Engineer: The target is methylisocitrate lyase, and the binder is a 79-residue minibinder.

Target sequence: MTKRQSPGRRLRTLIERDEILVAPGAYDAITGRLIEANGYEAVYMTGGGTVNAHLGLPDTGLATMTEMVENAGRIAQAVSVPVICDADTGYGNAVNTMRTVRAYEAAGVAGIHIEDQVAPKRCGHLDGKQIVPVEEMTGKVRAAAEARADDDFVIIARTDAPAVEGVDKAIERARSYVAAGADVIFSEALTSEEEFRRFADAGVGAPLLANMTEFGKTPYLSTGQFQDIGYSVVIFPMLAFRTMVKAVDNALGELRARGTQTGMLDRMTTREELYKLVDYPTYDQHERRFVREVGERH

Starting binder: ARLESLKRFIEESSLEVLYRMLRFSFRRTLRHFTPEELRELLELIARRFAQQRDAIDDPEFREAFREELEGLRAYVEAR

Computed backbone of the complex, before any changes:
Amino acid sequence: MTKRQSPGRRLRTLIERDEILVAPGAYDAITGRLIEANGYEAVYMTGGGTVNAHLGLPDTGLATMTEMVENAGRIAQAVSVPVICDADTGYGNAVNTMRTVRAYEAAGVAGIHIEDQVAPKRCGHLDGKQIVPVEEMTGKVRAAAEARADDDFVIIARTDAPAVEGVDKAIERARSYVAAGADVIFSEALTSEEEFRRFADAGVGAPLLANMTEFGKTPYLSTGQFQDIGYSVVIFPMLAFRTMVKAVDNALGELRARGTQTGMLDRMTTREELYKLVDYPTYDQHERRFVREVGERH
Amino acid sequence: ARLESLKRFIEESSLEVLYRMLRFSFRRTLRHFTPEELRELLELIARRFAQQRDAIDDPEFREAFREELEGLRAYVEAR
């Protein structure tokens, strides 16, 4: 019997292949199942979408590590593909980051990203991002790499330095994070295709992850364009959540206006579709075998 | 300028980092460089490996490095 690969090993295999890995963002287990059902080979757990969906709050550092790990574990249990999770800044200093790595790994995810932004993320008087000194972040990356139980667990170092120090300084940071043990570099806040190419051309010694989100300064590039540039992973963290919010808002407005849902039934998941999505037949089979059949035997 | 920055990075990096460059960067993130530029970078890495080869205590790592370097030379020539 072949030994089962760890989630981290499976993720590394996908990252190391020629084809770019596309990981749409889930904010809960059902969204994770939808991503898998659409043929995606990995699921991303969005930090911002999780805070928005679970707490109804802005993404400004208001969720605890425990709340985020709980959601990560539910998603990892709901899907068979590897899960990559947002772990914010690691929820404190380098020692807190060690605890965060252990908690996410124990939840069954394949990897996490930690970022070099200052926590909490906002200063009420200052606009824009703030990042920690490079030595603080490399300390966290080394601590994260030390903390994992499985060497295959993936540590992703996110840098927001392009928005603060520019692309060239961000490349220098990325090289330091790789030297400290980062497995993947997540280059955030790039504002042109040229900047993505420039980051890729730097040869930092690790696969690159691109963040494709909506309504910001990052240009809309396709998965094919990211692959051609040399990126190994692209995430779409908020696509599912933004689509859900708009669709539900429209449906609720229509219900208020018409007093009935009958005009929107063709825009809903049917009972049969939902049963397939949540694997209802498997659980019905388990009930037959282990509850009903036991009672019938006496 | 980009090539020069990358050459300096190669000169300053550990052999472990250079091994990761061989495995990840040449086939994906550096594939837009010309074959001539890639050969130049590989020769710089080969020189670093040759200078430190005898100091490597891990024969498996030494062989893996050599194999990856040879594979990338072939990859670049096929381009």

Where is the site?

Analyst: It spans helices and loops of the target, around I15 to D18, R175 to D183, E194 to L208 and Q227 to S232. Every structure and binding effect described here is a computational prediction, not a measurement. Each step is compared with the incumbent, the best design so far.

Engineer: What happens with R28K and H32R in the binder's central loop, plus E36G in helix 3?

Analyst: They bring a predicted gain and form the new incumbent. K28 keeps arginine's hydrogen bonds to the target's R17 and D18 backbone and meets G230, but drops those to Y231 and S232. R32 adds a salt bridge to target D201, though it lies near the like-charged R197. Position 36 has no steady contact either way. The charge pair may help, but no mutation is tested alone.

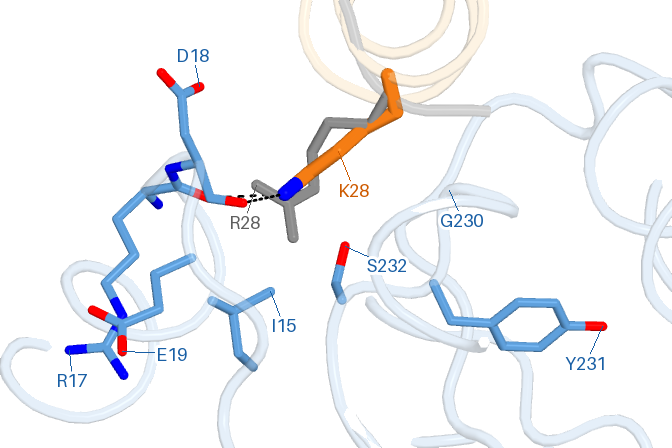
R28K near target R17, D18, G230 and S232, with the old side chain gray, the new orange and the target blue. In every panel, a dashed line is a polar contact in that particular model; the description keeps to bonds found in a majority of the models.

Engineer: And L6M, in helix 1?

Analyst: Computed binding goes down sharply. Leucine rests against target G203, whereas methionine leaves the binder without a reliable placement. Leucine's compact, branched shape may suit that spot.

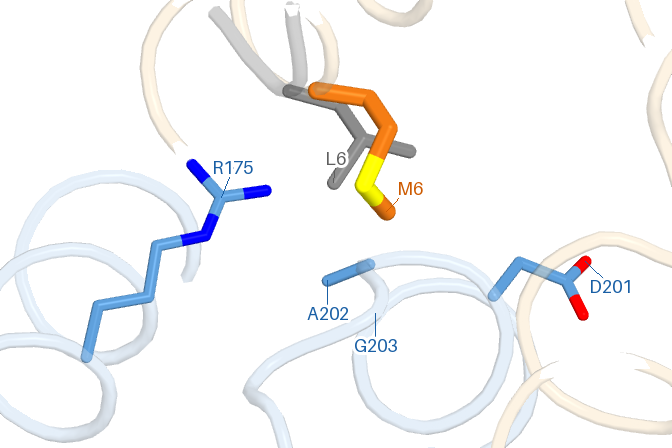
L6M overlaid on the earlier pose, near target D201, A202 and G203.

Engineer: What about F24H, in helix 2?

Analyst: That is a large predicted loss. Phenylalanine lies against target E16 and P207, and with histidine no convincing complex emerges. A smaller, polar ring probably covers this patch poorly.

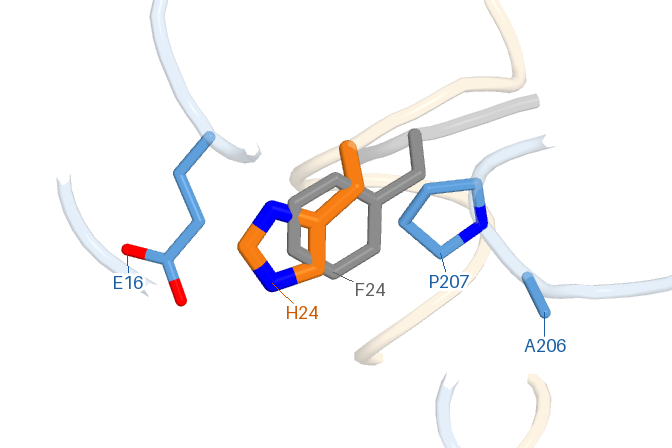
F24H overlaid on the earlier pose, near target E16, A206 and P207.

Engineer: How does S5D fare, in helix 1?

Analyst: It is computed to be strongly favorable and joins the incumbent. Serine hydrogen-bonds to target R175, while aspartate only grazes it here, so that contact hardly explains the gain. Opposite charges may still attract. Binder R2, V17 and R20 also gain packing against target D201, A179 and V178, respectively.

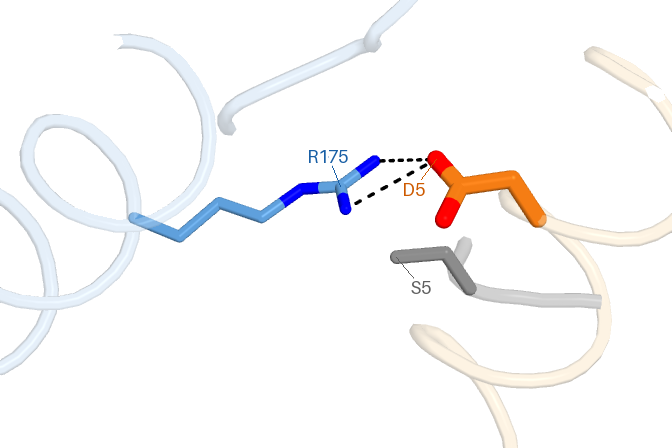
S5D beside target R175.

Engineer: What does V17T do in helix 2?

Analyst: It is predicted to be very damaging. Valine touches target A179, but threonine holds no lasting contact, and binder R20 loses contacts with target V178 and A182. The shapes are similar, so exchanging a methyl for a hydroxyl beside a nonpolar residue is the likely cost.

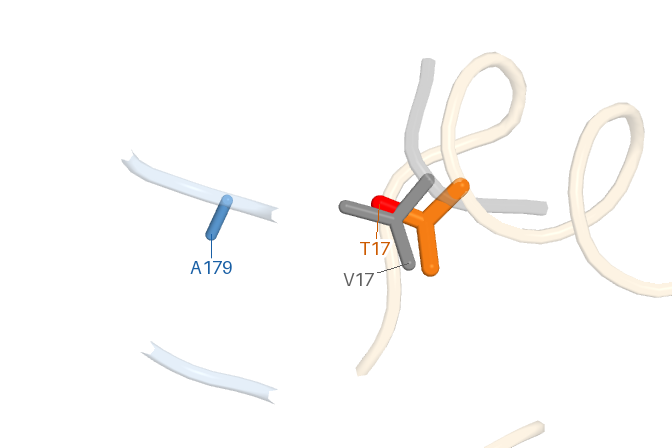
V17T beside target A179.

Engineer: And A46E, in helix 3?

Analyst: Computed binding goes down. Neither residue steadily touches the target. Contacts shift elsewhere, with binder V17 leaving target A179, but they offer no clear explanation.

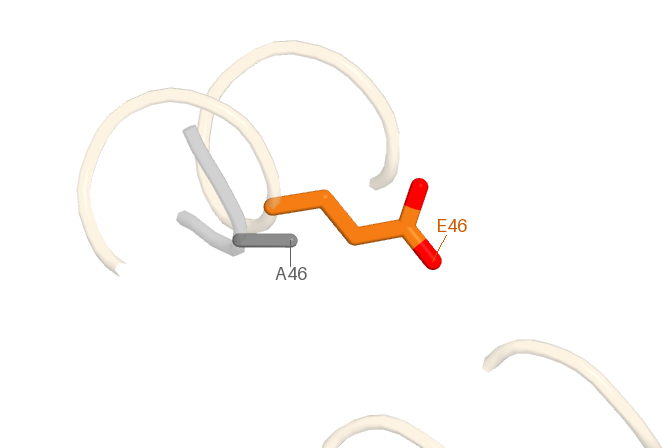
A46E, with no target residue close enough to draw.

Engineer: Suppose the binder takes F24L.

Analyst: The predicted loss is large. In the incumbent, phenylalanine spans target E16, G205, A206 and P207, while leucine reaches only E16 and P207. Being hydrophobic is apparently not enough without the broad ring.

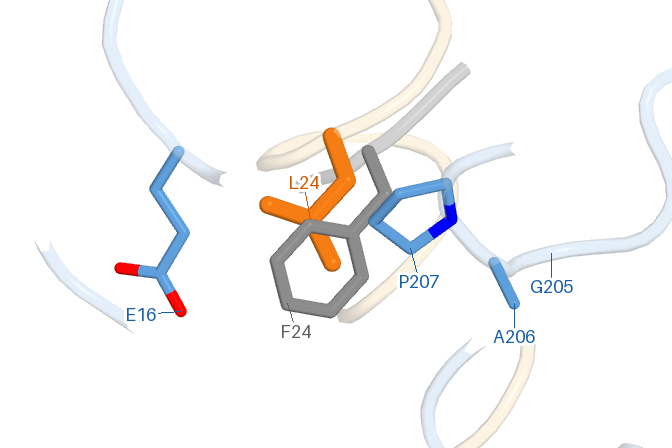
F24L near target E16, G205, A206 and P207.

Engineer: What about L6F and F9M in helix 1, together with R23L in helix 2?

Analyst: The combination is computed to be highly unfavorable. Beforehand, binder L6 touches target A202, F9 leans on target R175, and R23 pairs with target E16. Afterward the binder has no dependable position, and the blame cannot be assigned to any one mutation.

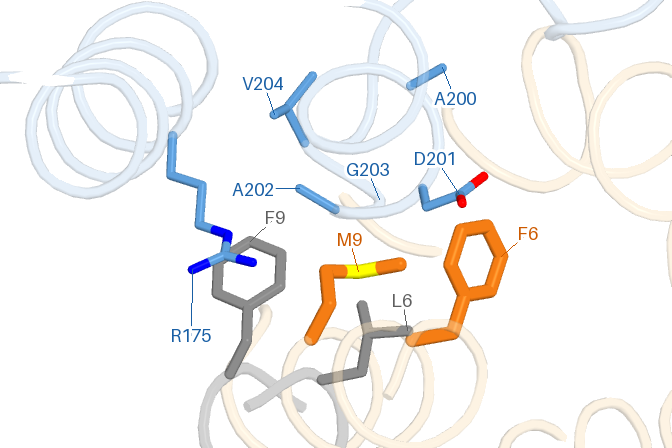
L6F and F9M near target R175, A202, G203 and V204.

Engineer: How about T29E, in the loop?

Analyst: Computed binding falls steeply. Threonine hydrogen-bonds to the backbone of target A200 and nestles among A200, L208 and G230. With glutamate the arrangement is uncertain, plausibly because a long, charged side chain cannot fit that niche.

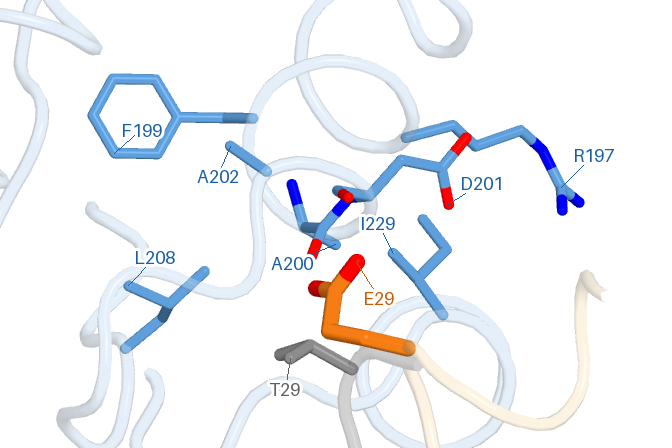
T29E overlaid on the earlier pose, near target A200, D201 and L208.

Engineer: And F24W in the binder?

Analyst: It is predicted to be severely damaging. Phenylalanine's fit over target E16 and G205 to P207 gives way to an unresolved binding mode. Tryptophan is aromatic too, but may be too bulky.

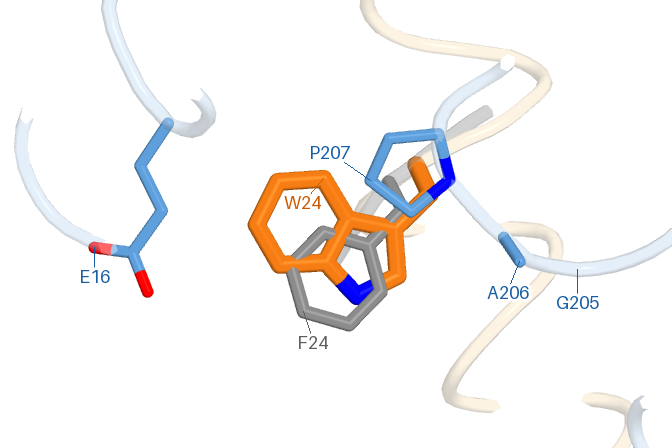
F24W near target E16, G205, A206 and P207.

Engineer: What does the binder's T29I give?

Analyst: A large predicted loss, with no trustworthy complex. Isoleucine keeps threonine's branching but is larger and lacks the hydroxyl. Taken with glutamate, this suggests that the niche by target A200 needs a small hydrogen-bonding side chain.

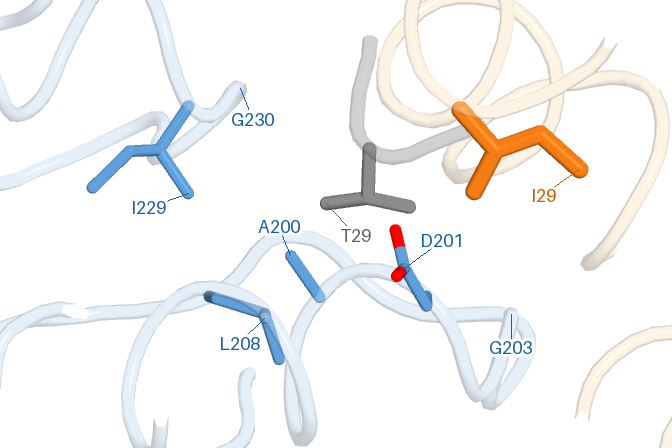
T29I overlaid on the earlier pose, near target A200, L208 and G230.

Engineer: And the binder's F24I?

Analyst: Computed binding goes far down, and the docking becomes unreliable. Isoleucine presumably cannot reproduce the flat face that phenylalanine presents to target G205, A206 and P207.

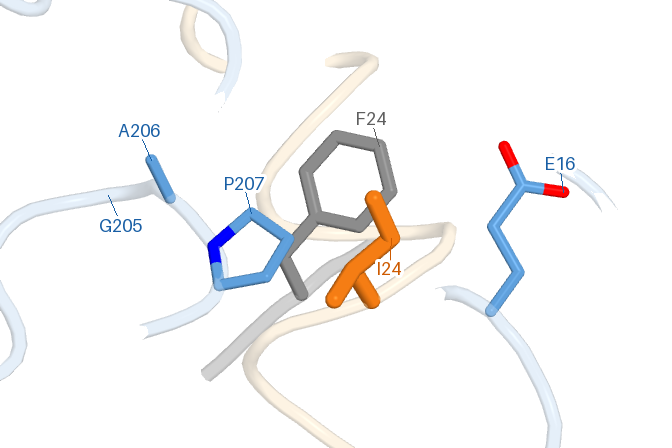
F24I near target E16, G205, A206 and P207.

Engineer: What happens with M21L, in helix 2?

Analyst: It is predicted to be advantageous and is carried forward. Methionine only brushes target G203 and G205, whereas leucine settles against G203. A less flexible side chain may sit better on this exposed backbone. Binder R32 also gains a salt bridge to target E194.

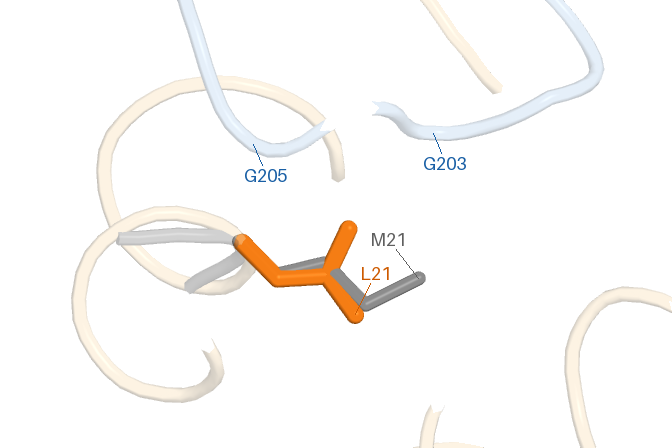
M21L near target G203 and G205.

Engineer: How does the binder do with L6Y?

Analyst: The mutation is computed to be very unfavorable. Leucine now only skims target R175 and D201 to G203. Tyrosine presses against G203 and hydrogen-bonds to its backbone, but binder L21 loses its contact there, and binder D5 loses a salt bridge it makes with R175 in the incumbent. The ring seems to displace its neighbors.

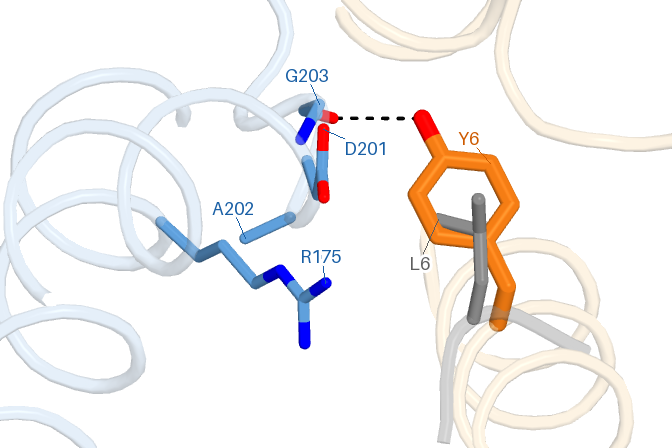
L6Y near target R175, D201, A202 and G203.

Engineer: And R23K, in helix 2?

Analyst: It is predicted to be tolerated, with essentially no change, so the incumbent keeps arginine. Lysine retains the charge but loses the salt bridge to target E16, suggesting that this pairing contributes little.

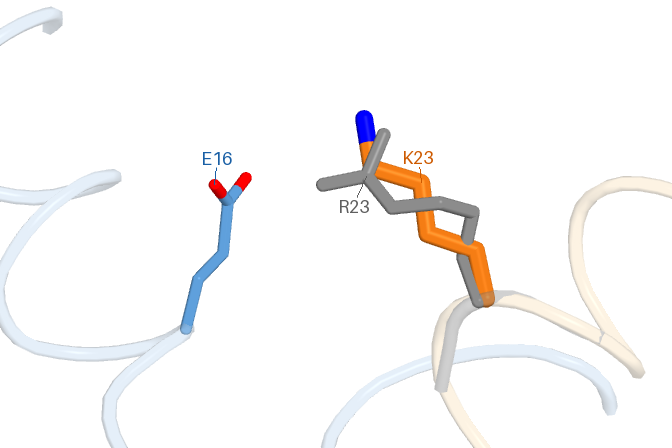
R23K beside target E16.

Engineer: What about F9Y, in helix 1?

Analyst: Computed binding goes up, and the incumbent takes the tyrosine. Its ring stays against target R175 as phenylalanine's does, while adding contact with V204 and a hydrogen bond to that residue's backbone. The hydroxyl probably supplies a polar anchor at no cost to packing.

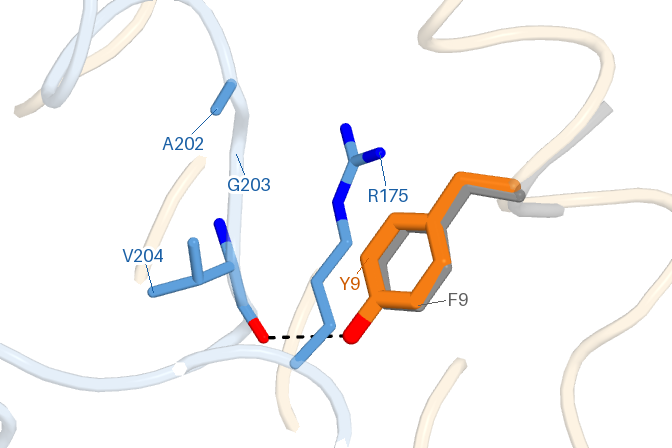
F9Y near target R175 and V204.

Engineer: And F33P, in the loop?

Analyst: That brings a large predicted loss. Phenylalanine rests on target D201, while proline makes no stable contact. Binder R2 and D5 also lose their salt bridges to target D201 and R175. Removing the ring and constraining the backbone may both contribute.

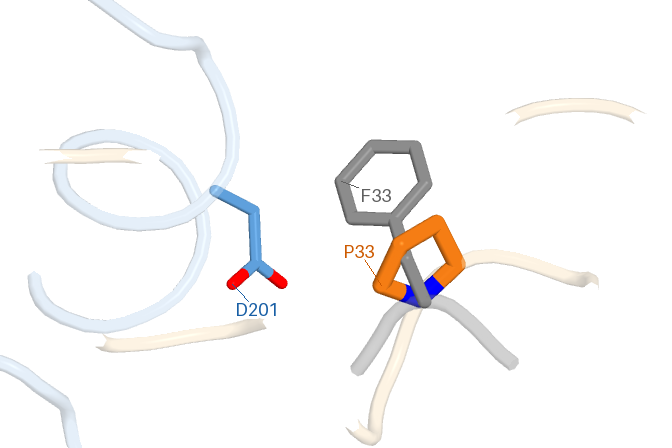
F33P beside target D201.

Engineer: Which design is best overall?

Analyst: The one carrying S5D, F9Y, M21L, R28K, H32R and E36G. It shows a large predicted gain over the start, with a confidently modelled interface.

Its sequence: ARLEDLKRYIEESSLEVLYRLLRFSFRKTLRRFTPGELRELLELIARRFAQQRDAIDDPEFREAFREELEGLRAYVEAR

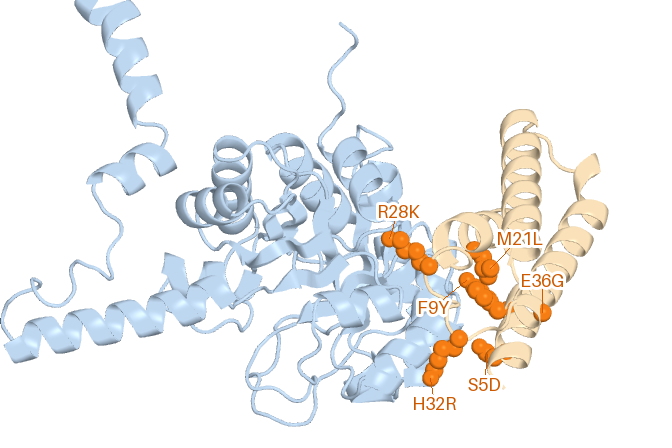
The final complex, with the target pale blue, the binder pale orange and the changed side chains as orange spheres.

Engineer: So what does this target want from a binder?

Analyst: The predictions favor a close fit along the target's A200 to L208 stretch. On the binder, that means phenylalanine at 24 over target G205 to P207, threonine at 29 by A200 and L208, leucines at 6 and 21 near G203, tyrosine at 9 reaching V204, and phenylalanine at 33 against D201. Nonpolar valine at 17 suits target A179.

Around these, the favored design matches charges: binder D5 pairs with target R175 and R198, binder R2 and R32 with target D201, and R32 also with E194. Binder R20 and K28 hydrogen-bond to the target's backbone, while position 23 accepts lysine or arginine.

The predictions argue against altering the size or shape of binder residues 6, 24 and 29, and against threonine at 17, proline at 33 or glutamate at 46. They also caution against adding a hydrogen bond at the expense of neighboring contacts.